Q: The target is the recombinase XerC from Rhodobacterales, and the binder is a nanobody.

Target sequence: MTSEVSISDLRETILRDPNAILNDREVMRALVSADDAAKGDNIVDLKTAVVQRLEERLDQLEGHHKTILSAAYDNIASTNHLHRAVLAALEPNSFAEFLDFLDGGLADVLNVTMAKLCMETAHVTERDIPALREEFGKGVVFLREGEVDHYITLGREVEPRLITLRQIKRGITKIHDEHADHIRSEALLKLDLGTGNRVGLLALSSRDTDQFSPAMGTDLLVFFGGVFERIIQRWLAHE

Starting design: QVQLQESGGGLVQPGGSLRLSCAASGTTSSNRFLGWYRQAPGKERELVASINIVGDIYYAESVEGRFTISRDNVKNTLYLQMNSLKPEDTAMYYCRDRSTRSWGQGTQVTVSS

Predicted starting complex, target first:
């Protein structure tokens, strides 16, 4: 042993965090072995403590397992909503019908508080916004060049992700309108509009903090974003 | 339904200029997906120029650098400025709204000596 640790230092460490010892399998195995070698009338308490600790650990693992199963069921339900949203997004036969779908239908099918298609354009001035809102409805937001990346990164100098999941204290009026104060989580799907290097954003927003947690997997949203991106590219194509 | 009215065609000498206009009106007033097409006698309609709702512009290779598409959102009007006109540009020019698949009546452009 090359340690300079005194028994006093070790005692203080254990008393500061006794669970570090109780949760360390190798240390506990060594203590039980030493207890067995010392065999006396008063040593039964250590083995009882180990058994009780193992039972508590099993209960914690069972609780964790139930939590994982509940998360898996929630993911299956979200998969179902995304599949229905893909089918619904493909049903419109005209751009007017597609705009109607964006004006509430997409959010309903996805089971989210709101869904907004944001598109960067050079033609949007403050004079244009009222007419565009009247013409395109509340499901579409026109942005200036660079505003999608700015929102995704929150103004930081980082590469914007294709999918962003985050929990927020509130939304913004530009995207979330009168619901901004109620938004607690969002999924941001960056879109390539396929024309003029223009970018878009499908903003999915929820009043539920947990609907779009950063810890969630993004594979389904990557797929949906790719489908939605191609649908939009078809409407924007010059052909 | 949207109604499209083209104007500005006519007879012009080679190297001349014309400005076509397309006024859009109707229940879905729109110059969002308006484009200019042309059809020469005995040929199929071809896309000449278009501008989409995000402001991206397309030109056919045969007219690029000579024609300019623009729109006036206040007047709900699409324009095609045609410069350096050639006899090959002789055609009936149509405005189309791709969102409603509507066509205008067309305006004749004739370029001849």
């Amino acid at each position: 042993m090359t340690s300079e640790v005194s028994i006093s230092d070790l005692r203080e460490t254990i008393l500061r965090d006794p669970n570090a010892i109780l949760n360390d399998r190798e240390v506990m195995r060594a203590l039980v072995s030493a207890d067995d070698a010392a065999k006396g009338d008063n040593i039964v308490d250590l083995k009882t403590a180990v058994v009780q600790r193992l039972e508590e650990r099993l209960d914690q693992l069972e609780g964790h397992h139930k939590t994982i199963l509940s998360a898996a069921y929630d993911n299956i339900a979200s998969t179902n909503h995304l599949h229905r949203a893909v089918l619904a997004a493909l049903e419109p036969n005209s751009f007017a019908e597609f705009l109607d779908f964006l004006d509430g239908g997409l959010a309903d099918v996805l089971n989210v508080t709101m869904a907004k298609l944001c598109m960067e354009t050079a033609h949007v001035t403050e004079r244009d916004i009222p007419a565009l809102r009247e013409e395109f409805g509340k499901g579409v937001v026109f942005l200036r060049e660079g505003e999608v990346d700015h929102y995704i990164t929150l103004g930081r100098e980082v590469e914007p992700r294709l999918i962003t999941l985050r929990q927020i204290k509130r939304g913004i009026t530009k995207i979330h309108d009168e619901h901004a104060d109620h938004i607690r989580s969002e999924a941001l799907l960056k879109l390539d509009l396929g024309t003029g290097n223009r970018v878009g954003l499908l903003a999915l927003s929820s009043r539920d903090t947990d609907q779009f947690s950063p810890a969630m997997g993004t594979d389904l949203l990557v797929f949906f974003g790719g489908v939605f991106e191609r649908i939009i590219q078809r409407w924007l194509a010059h052909e | 339904q949207v109604q499209l009215q083209e104007s500005g065609g006519g007879l012009v000498q080679p190297g001349g200029s014309l400005r076509l206009s397309c006024a859009a009106s109707g229940t879905t007033s729109s110059n969002r997906f308006l484009g200019w097409y042309r059809q020469a006698p005995g040929k199929e309609r071809e896309l000449v120029a278009s501008i989409n709702i995000v402001g991206d512009i397309y030109y056919a290779e045969s007219v690029e650098g000579r024609f300019t598409i623009s729109r006036d959102n206040v007047k709900n009007t699409l324009y095609l400025q045609m410069n350096s006109l050639k006899p090959e540009d002789t055609a009936m020019y149509y405005c189309r709204d791709r969102s409603t698949r509507s066509w205008g009546q067309g305006t004749q452009v004739t370029v001849s000596s």

How does this design sit on the target?

A: Every structure and binding outcome here is computed, and none is measured. Residues are numbered sequentially along each chain, not by an antibody scheme.

In the binder's CDR2, Ile53 rests against target Phe95, Met119, Phe136 and Leu236, and Val54 against target Met119 and Arg198. Binder Asn52 and Asp56 hydrogen-bond to the target loop around Thr195. In CDR1, Arg32 forms a salt bridge with target Glu135, while in CDR3, Arg98 holds the target's C-terminal tail.

Q: What happens to binding in the N52S mutant?

A: It is predicted to go down, so the starting design remains the baseline. Binder Asn52 hydrogen-bonds to target Thr195 and the Leu236 backbone, and leans on His238. The mutant has no reliable pose, but serine is probably too short to bridge those partners.

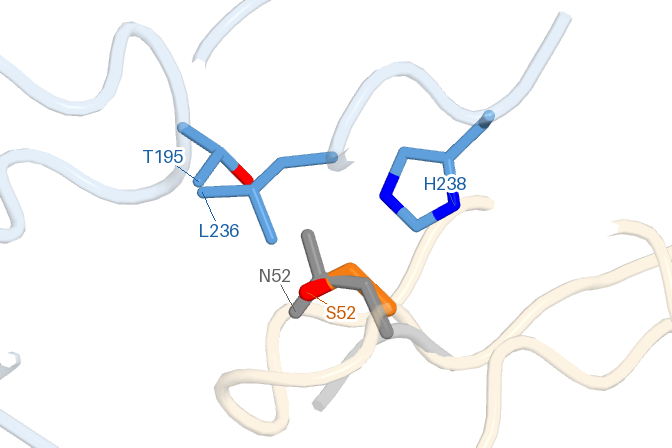
N52S laid onto the earlier pose, with the old side chain gray, the new one orange, and target Thr195, Leu236 and His238 blue. These views use one predicted model apiece and draw its polar contacts as dashes; the description keeps to bonds found in a majority of the models.

Q: Does G55E weaken or strengthen the grip on the target?

A: It weakens the predicted grip and is not kept. Gly55 in CDR2 only grazes target Thr121 and His123, and with glutamate the binder cannot be placed with confidence. Such light contacts leave the cause unclear.

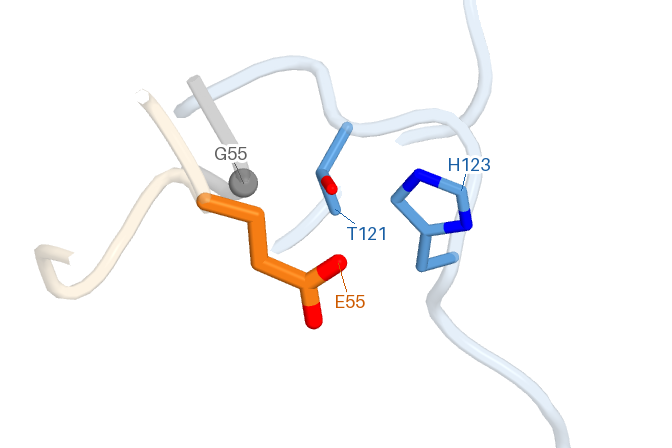
G55E beside target Thr121 and His123.

Q: Should I prioritize N31I when choosing which binders to make?

A: Yes, predicted binding rises, and this becomes the baseline. Asn31 in CDR1 brushes target Glu135, while isoleucine makes no lasting contact. Elsewhere, binder Asn52 and Val54 gain packing on target Leu236, and binder Leu47 on target Glu239. Binder Phe33 loses target Trp235 and Leu236, and binder Ser99 loses target Phe95. The benefit may be indirect, through how the loops settle.

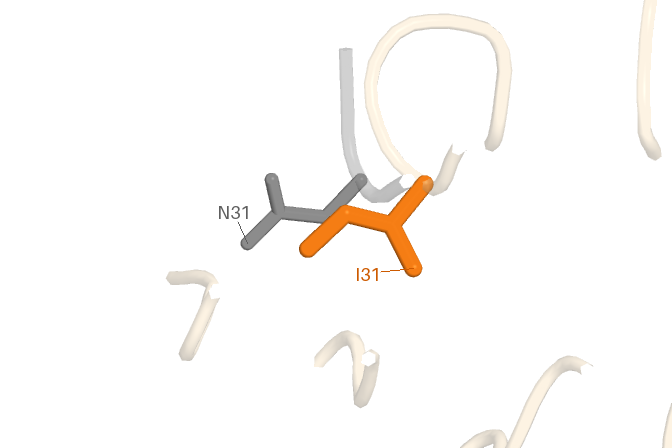
N31I, with no target residue near enough to be drawn.

Q: Suppose I53A were present. Would this be a poorer binder?

A: Yes, a far poorer one in the predictions, so isoleucine stays. Binder Ile53 nestles among target Phe95, Phe136, Phe142 and Leu236. The mutant has no dependable pose, but alanine's lone methyl group would presumably leave much of this hydrophobic pocket empty.

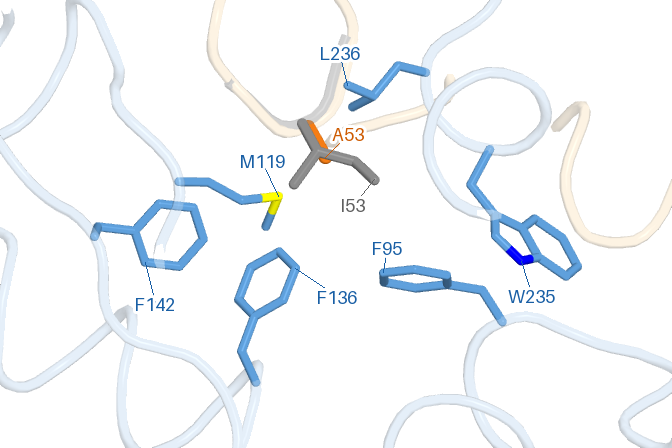
I53A laid onto the earlier pose, among target Phe95, Phe136, Phe142 and Leu236.

Q: With Ile31 now in the binder, should I expect G55E to leave binding intact, or change it?

A: Expect a large change for the worse, so the baseline holds. Binder Gly55 again only skims target Thr121 and His123, and the mutant's placement is again uncertain. The contacts do not explain the drop.

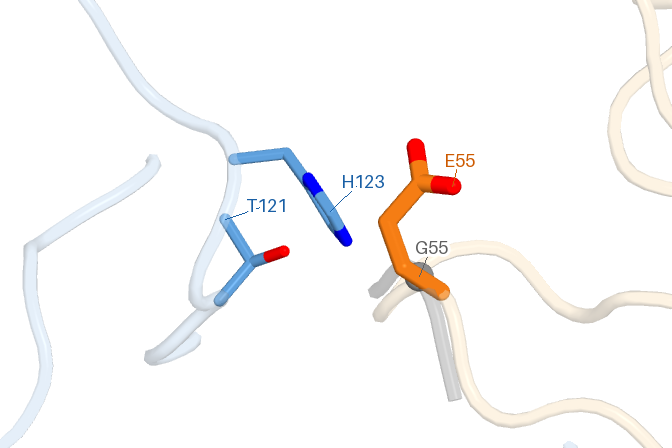
G55E near target Thr121 and His123.

Q: What happens to binding with S30N, F33T and Y58E together?

A: It is predicted to fall, and none is kept. In the baseline, binder Ser30 hydrogen-bonds to target Glu135, while binder Phe33 and Tyr58 lie against target Phe95 and His238, respectively. No trustworthy pose emerges for the mutant. Losing two aromatic rings could cost packing, but no single substitution can be blamed.

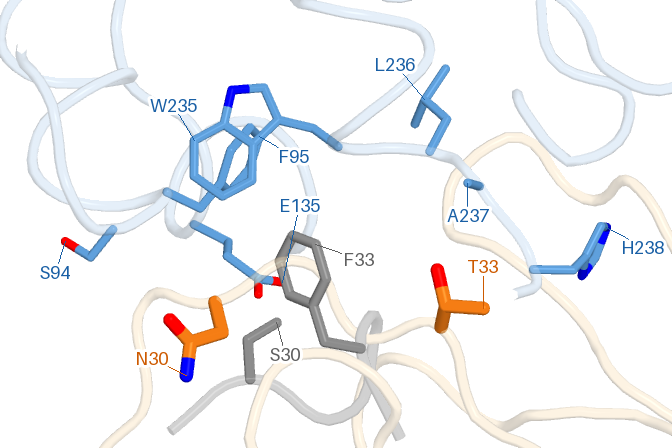
F33T and S30N, with target Phe95, Glu135, Trp235 and Leu236.

Q: Do L34M, G55E and S99N together weaken or strengthen the grip?

A: They greatly strengthen the predicted grip, and all three enter the baseline. Where glycine hardly reached the target, binder Glu55 hydrogen-bonds to target Thr121 and His123 and the backbones of Ala122 and His123, and its own backbone bonds to target Arg198. In CDR3, Ser99 has no steady contact, but Asn99 rests on target Ala96 and shares a backbone hydrogen bond with it. Binder position 34 has no stable target contact with either side chain.

Elsewhere, binder Arg32 gains packing on target Leu132, binder Phe33 regains target Leu236, and framework Tyr37 bonds to the backbone of target Glu239. Binder Asp56 loses a salt bridge to target Arg198. Since G55E alone is unfavorable, its effect seems to depend on its companions, and the credit belongs to the set.

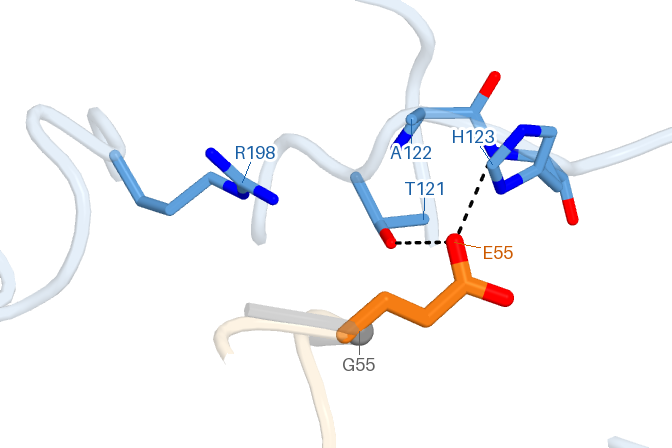
G55E with target Thr121, Ala122, His123 and Arg198.

Q: Does I51V deserve priority?

A: Yes, computed binding improves, and valine is carried forward. Either side chain at this CDR2 position makes only glancing contact with target His238. Binder Glu55 actually loses its hydrogen bonds to the target's Ala122 backbone and His123 side chain, so the contacts do not account for the gain.

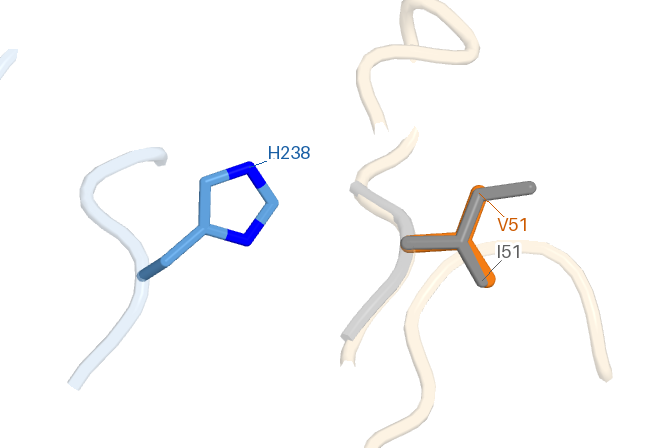
I51V near target His238.

Q: Suppose the binder carried S30K. Would it bind more poorly?

A: Yes, by prediction, so serine stays. Binder Ser30 hydrogen-bonds to target Glu135, whereas lysine merely lies against it, forming no salt bridge despite the opposite charges. Binder Arg32 gains packing on that glutamate, but binder Ile53 loses target Phe142 and binder Arg101 loses target Ser94. A short hydrogen-bond donor seems to fit better here.

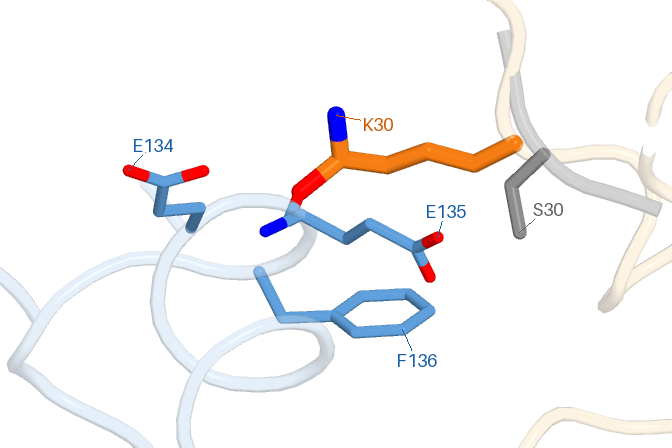
S30K beside target Glu134, Glu135 and Phe136.

Q: Should I expect R101K to leave binding intact, or change it?

A: Expect it to stay about intact, and the baseline keeps arginine. In CDR3, both residues hydrogen-bond to the backbone of target Asn93 and rest on Ser94, so either long, positive side chain appears to serve.

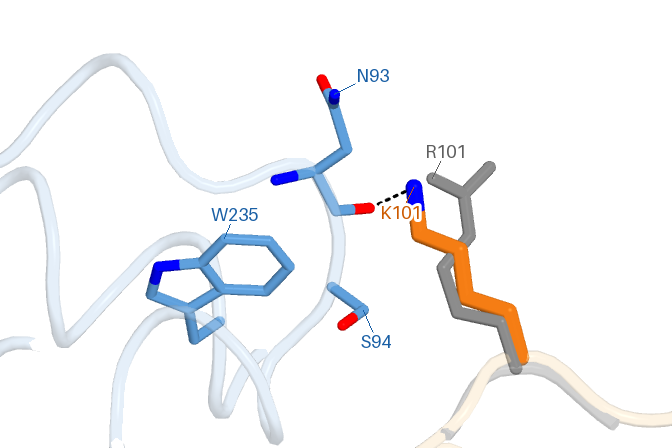
R101K with target Asn93, Ser94 and Trp235.

Q: What happens to binding in the R98K mutant?

A: It is predicted to stay roughly put, and the baseline is unchanged. Binder Arg98 hydrogen-bonds to the backbones of target Trp235 and Ala237, while lysine only brushes target Phe95, Ala237 and Glu239. Those bonds may add little overall, perhaps because water can replace them.

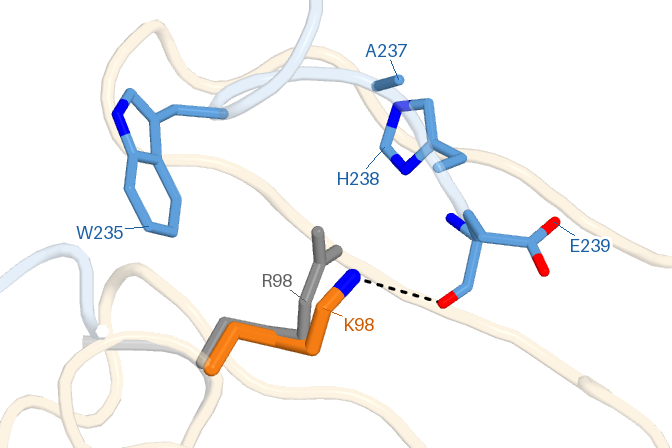
R98K near target Trp235, Ala237, His238 and Glu239.

Q: Does E55L weaken or strengthen the grip?

A: Neither, as the modelled grip is essentially unchanged, and glutamate stays. Binder Glu55 bonds to the backbone of target His123 and, through its own backbone, to target Arg198. Leucine only grazes those residues and target Thr121 and Ala122. Binder Arg32 also trades its salt bridge with target Glu135 for a hydrogen bond to Thr121. This baseline apparently does not depend on a charge at binder position 55.

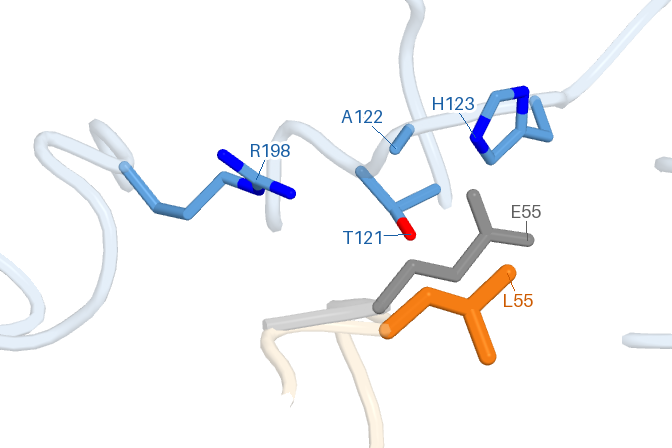
E55L with target Thr121, Ala122, His123 and Arg198.

Q: Should I prioritize F33Y?

A: No, set it aside, as predicted binding falls sharply. Binder Phe33 sits against target Phe95 and Leu236. Tyrosine keeps the first contact and adds a hydrogen bond to the backbone of target Trp235, but loses Leu236. A few contacts appear elsewhere, yet framework Tyr37 and Leu47 both let go of target Glu239. Accommodating a hydroxyl in this hydrophobic patch may shift the binder against the target's tail.

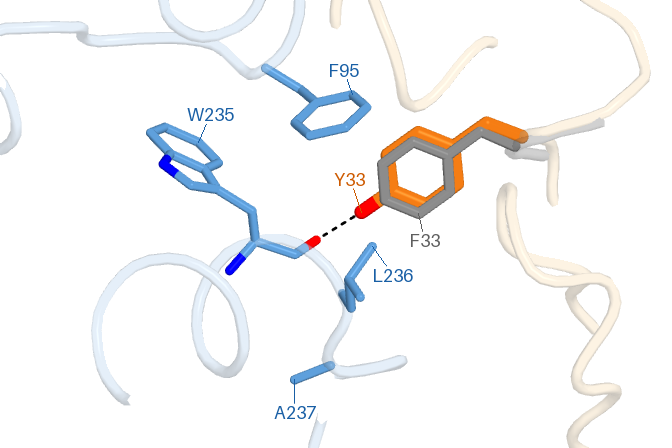
F33Y among target Phe95, Trp235, Leu236 and Ala237.

Q: Suppose V54L, E55D and D56Q were all present. Would this be a poorer binder?

A: Yes, it is predicted to be much poorer, and none is kept. Binder Val54 packs against target Met119, Thr121 and Arg198, and its backbone bonds to the latter two. Leucine reaches target Leu193 and Leu236 but loses those bonds. Binder Asp55 bonds to the side chain of target His123 instead of its backbone.

Binder Asp56 bonds to target Thr195, His238 and the Gly196 backbone, whereas glutamine bonds only to the Thr195 backbone and leans on Arg198. Binder Asn52 also loses its bond to target Thr195. These modest chemical changes seem to unsettle the CDR2 hydrogen-bond network, though their effects cannot be separated.

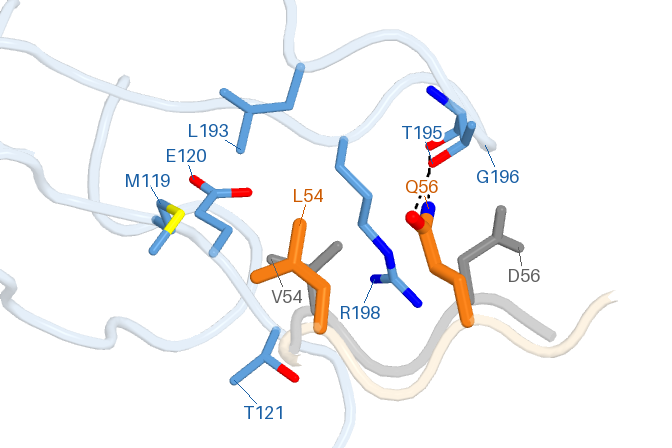
V54L and D56Q with target Met119, Thr121, Leu193, Thr195, Gly196 and Arg198.

Q: Should I expect V54Y to leave binding intact, or change it?

A: Expect it to become far worse, so valine stays. Binder Val54 fits against target Met119, with its backbone held by target Thr121 and Arg198. The mutant has no reliable pose, but a tyrosine ring is plausibly too bulky for so close an approach.

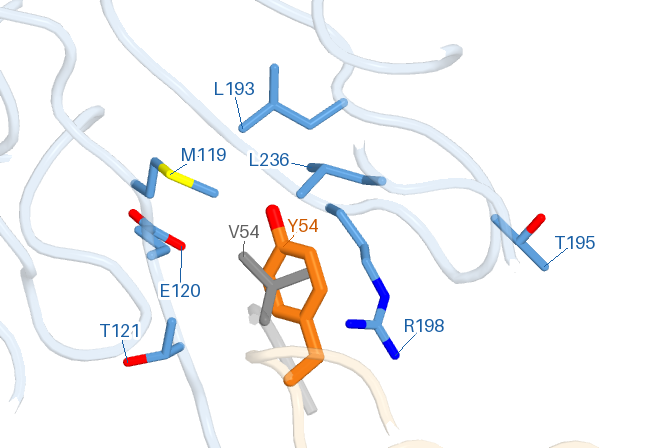
V54Y among target Met119, Thr121, Leu193, Arg198 and Leu236.

Q: What happens to binding in the D56Y mutant?

A: It is predicted to drop steeply, and aspartate stays. Binder Asp56 tucks against target Thr195 and Gly196, hydrogen-bonding to both and to His238. The mutant's placement is uncertain, but a large aromatic side chain probably cannot reproduce the bonds of a compact carboxylate.

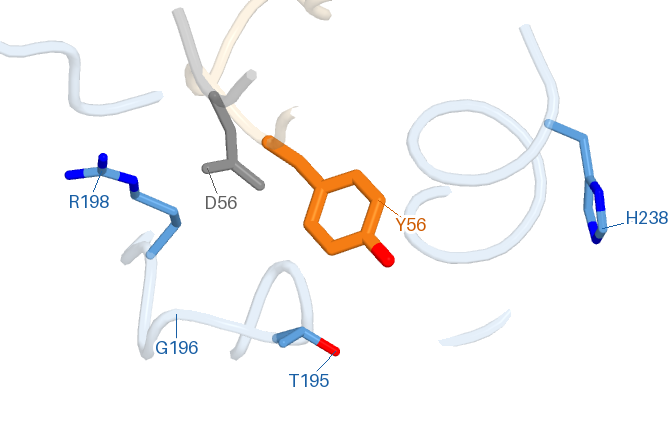
D56Y with target Thr195, Gly196, Arg198 and His238.

Q: Which design comes out best overall?

A: The one carrying N31I, L34M, I51V, G55E and S99N. It is predicted to bind far better than the start, and its interface is modelled with confidence.

Final design: QVQLQESGGGLVQPGGSLRLSCAASGTTSSIRFMGWYRQAPGKERELVASVNIVEDIYYAESVEGRFTISRDNVKNTLYLQMNSLKPEDTAMYYCRDRNTRSWGQGTQVTVSS

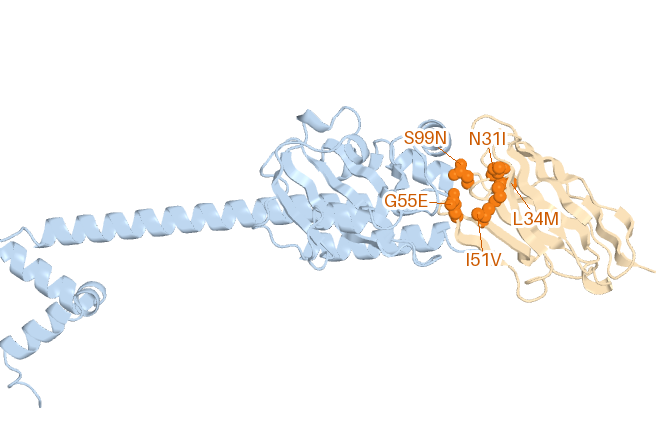
The whole final complex, with the target pale blue, the binder pale orange, and the side chains that differ from the start as orange spheres.

Q: What does this target want from a binder?

A: The predictions favor a closely fitted hydrophobic center bordered by short polar side chains. Binder Ile53 fills the pocket of target Phe95, Met119, Phe136, Phe142 and Leu236, flanked by the binder's compact Val54 and nonpolar Phe33. Binder Asn52 and Asp56 link the target's Thr195 loop to its C-terminal end, and binder Ser30 offers a small hydrogen-bond donor to target Glu135.

There is more freedom at binder positions 98 and 101, which each accept lysine. Position 55 accepts glutamate or leucine in the best design, although glutamate fares poorly without L34M and S99N, so those three are best carried together. Binder Ile31 and Val51 are favored despite little direct contact.

The predictions argue against shortening binder residues 52 or 53, placing tyrosine at 33, 54 or 56, putting lysine at 30, or disturbing the hydrogen bonds made by Val54 and Asp56.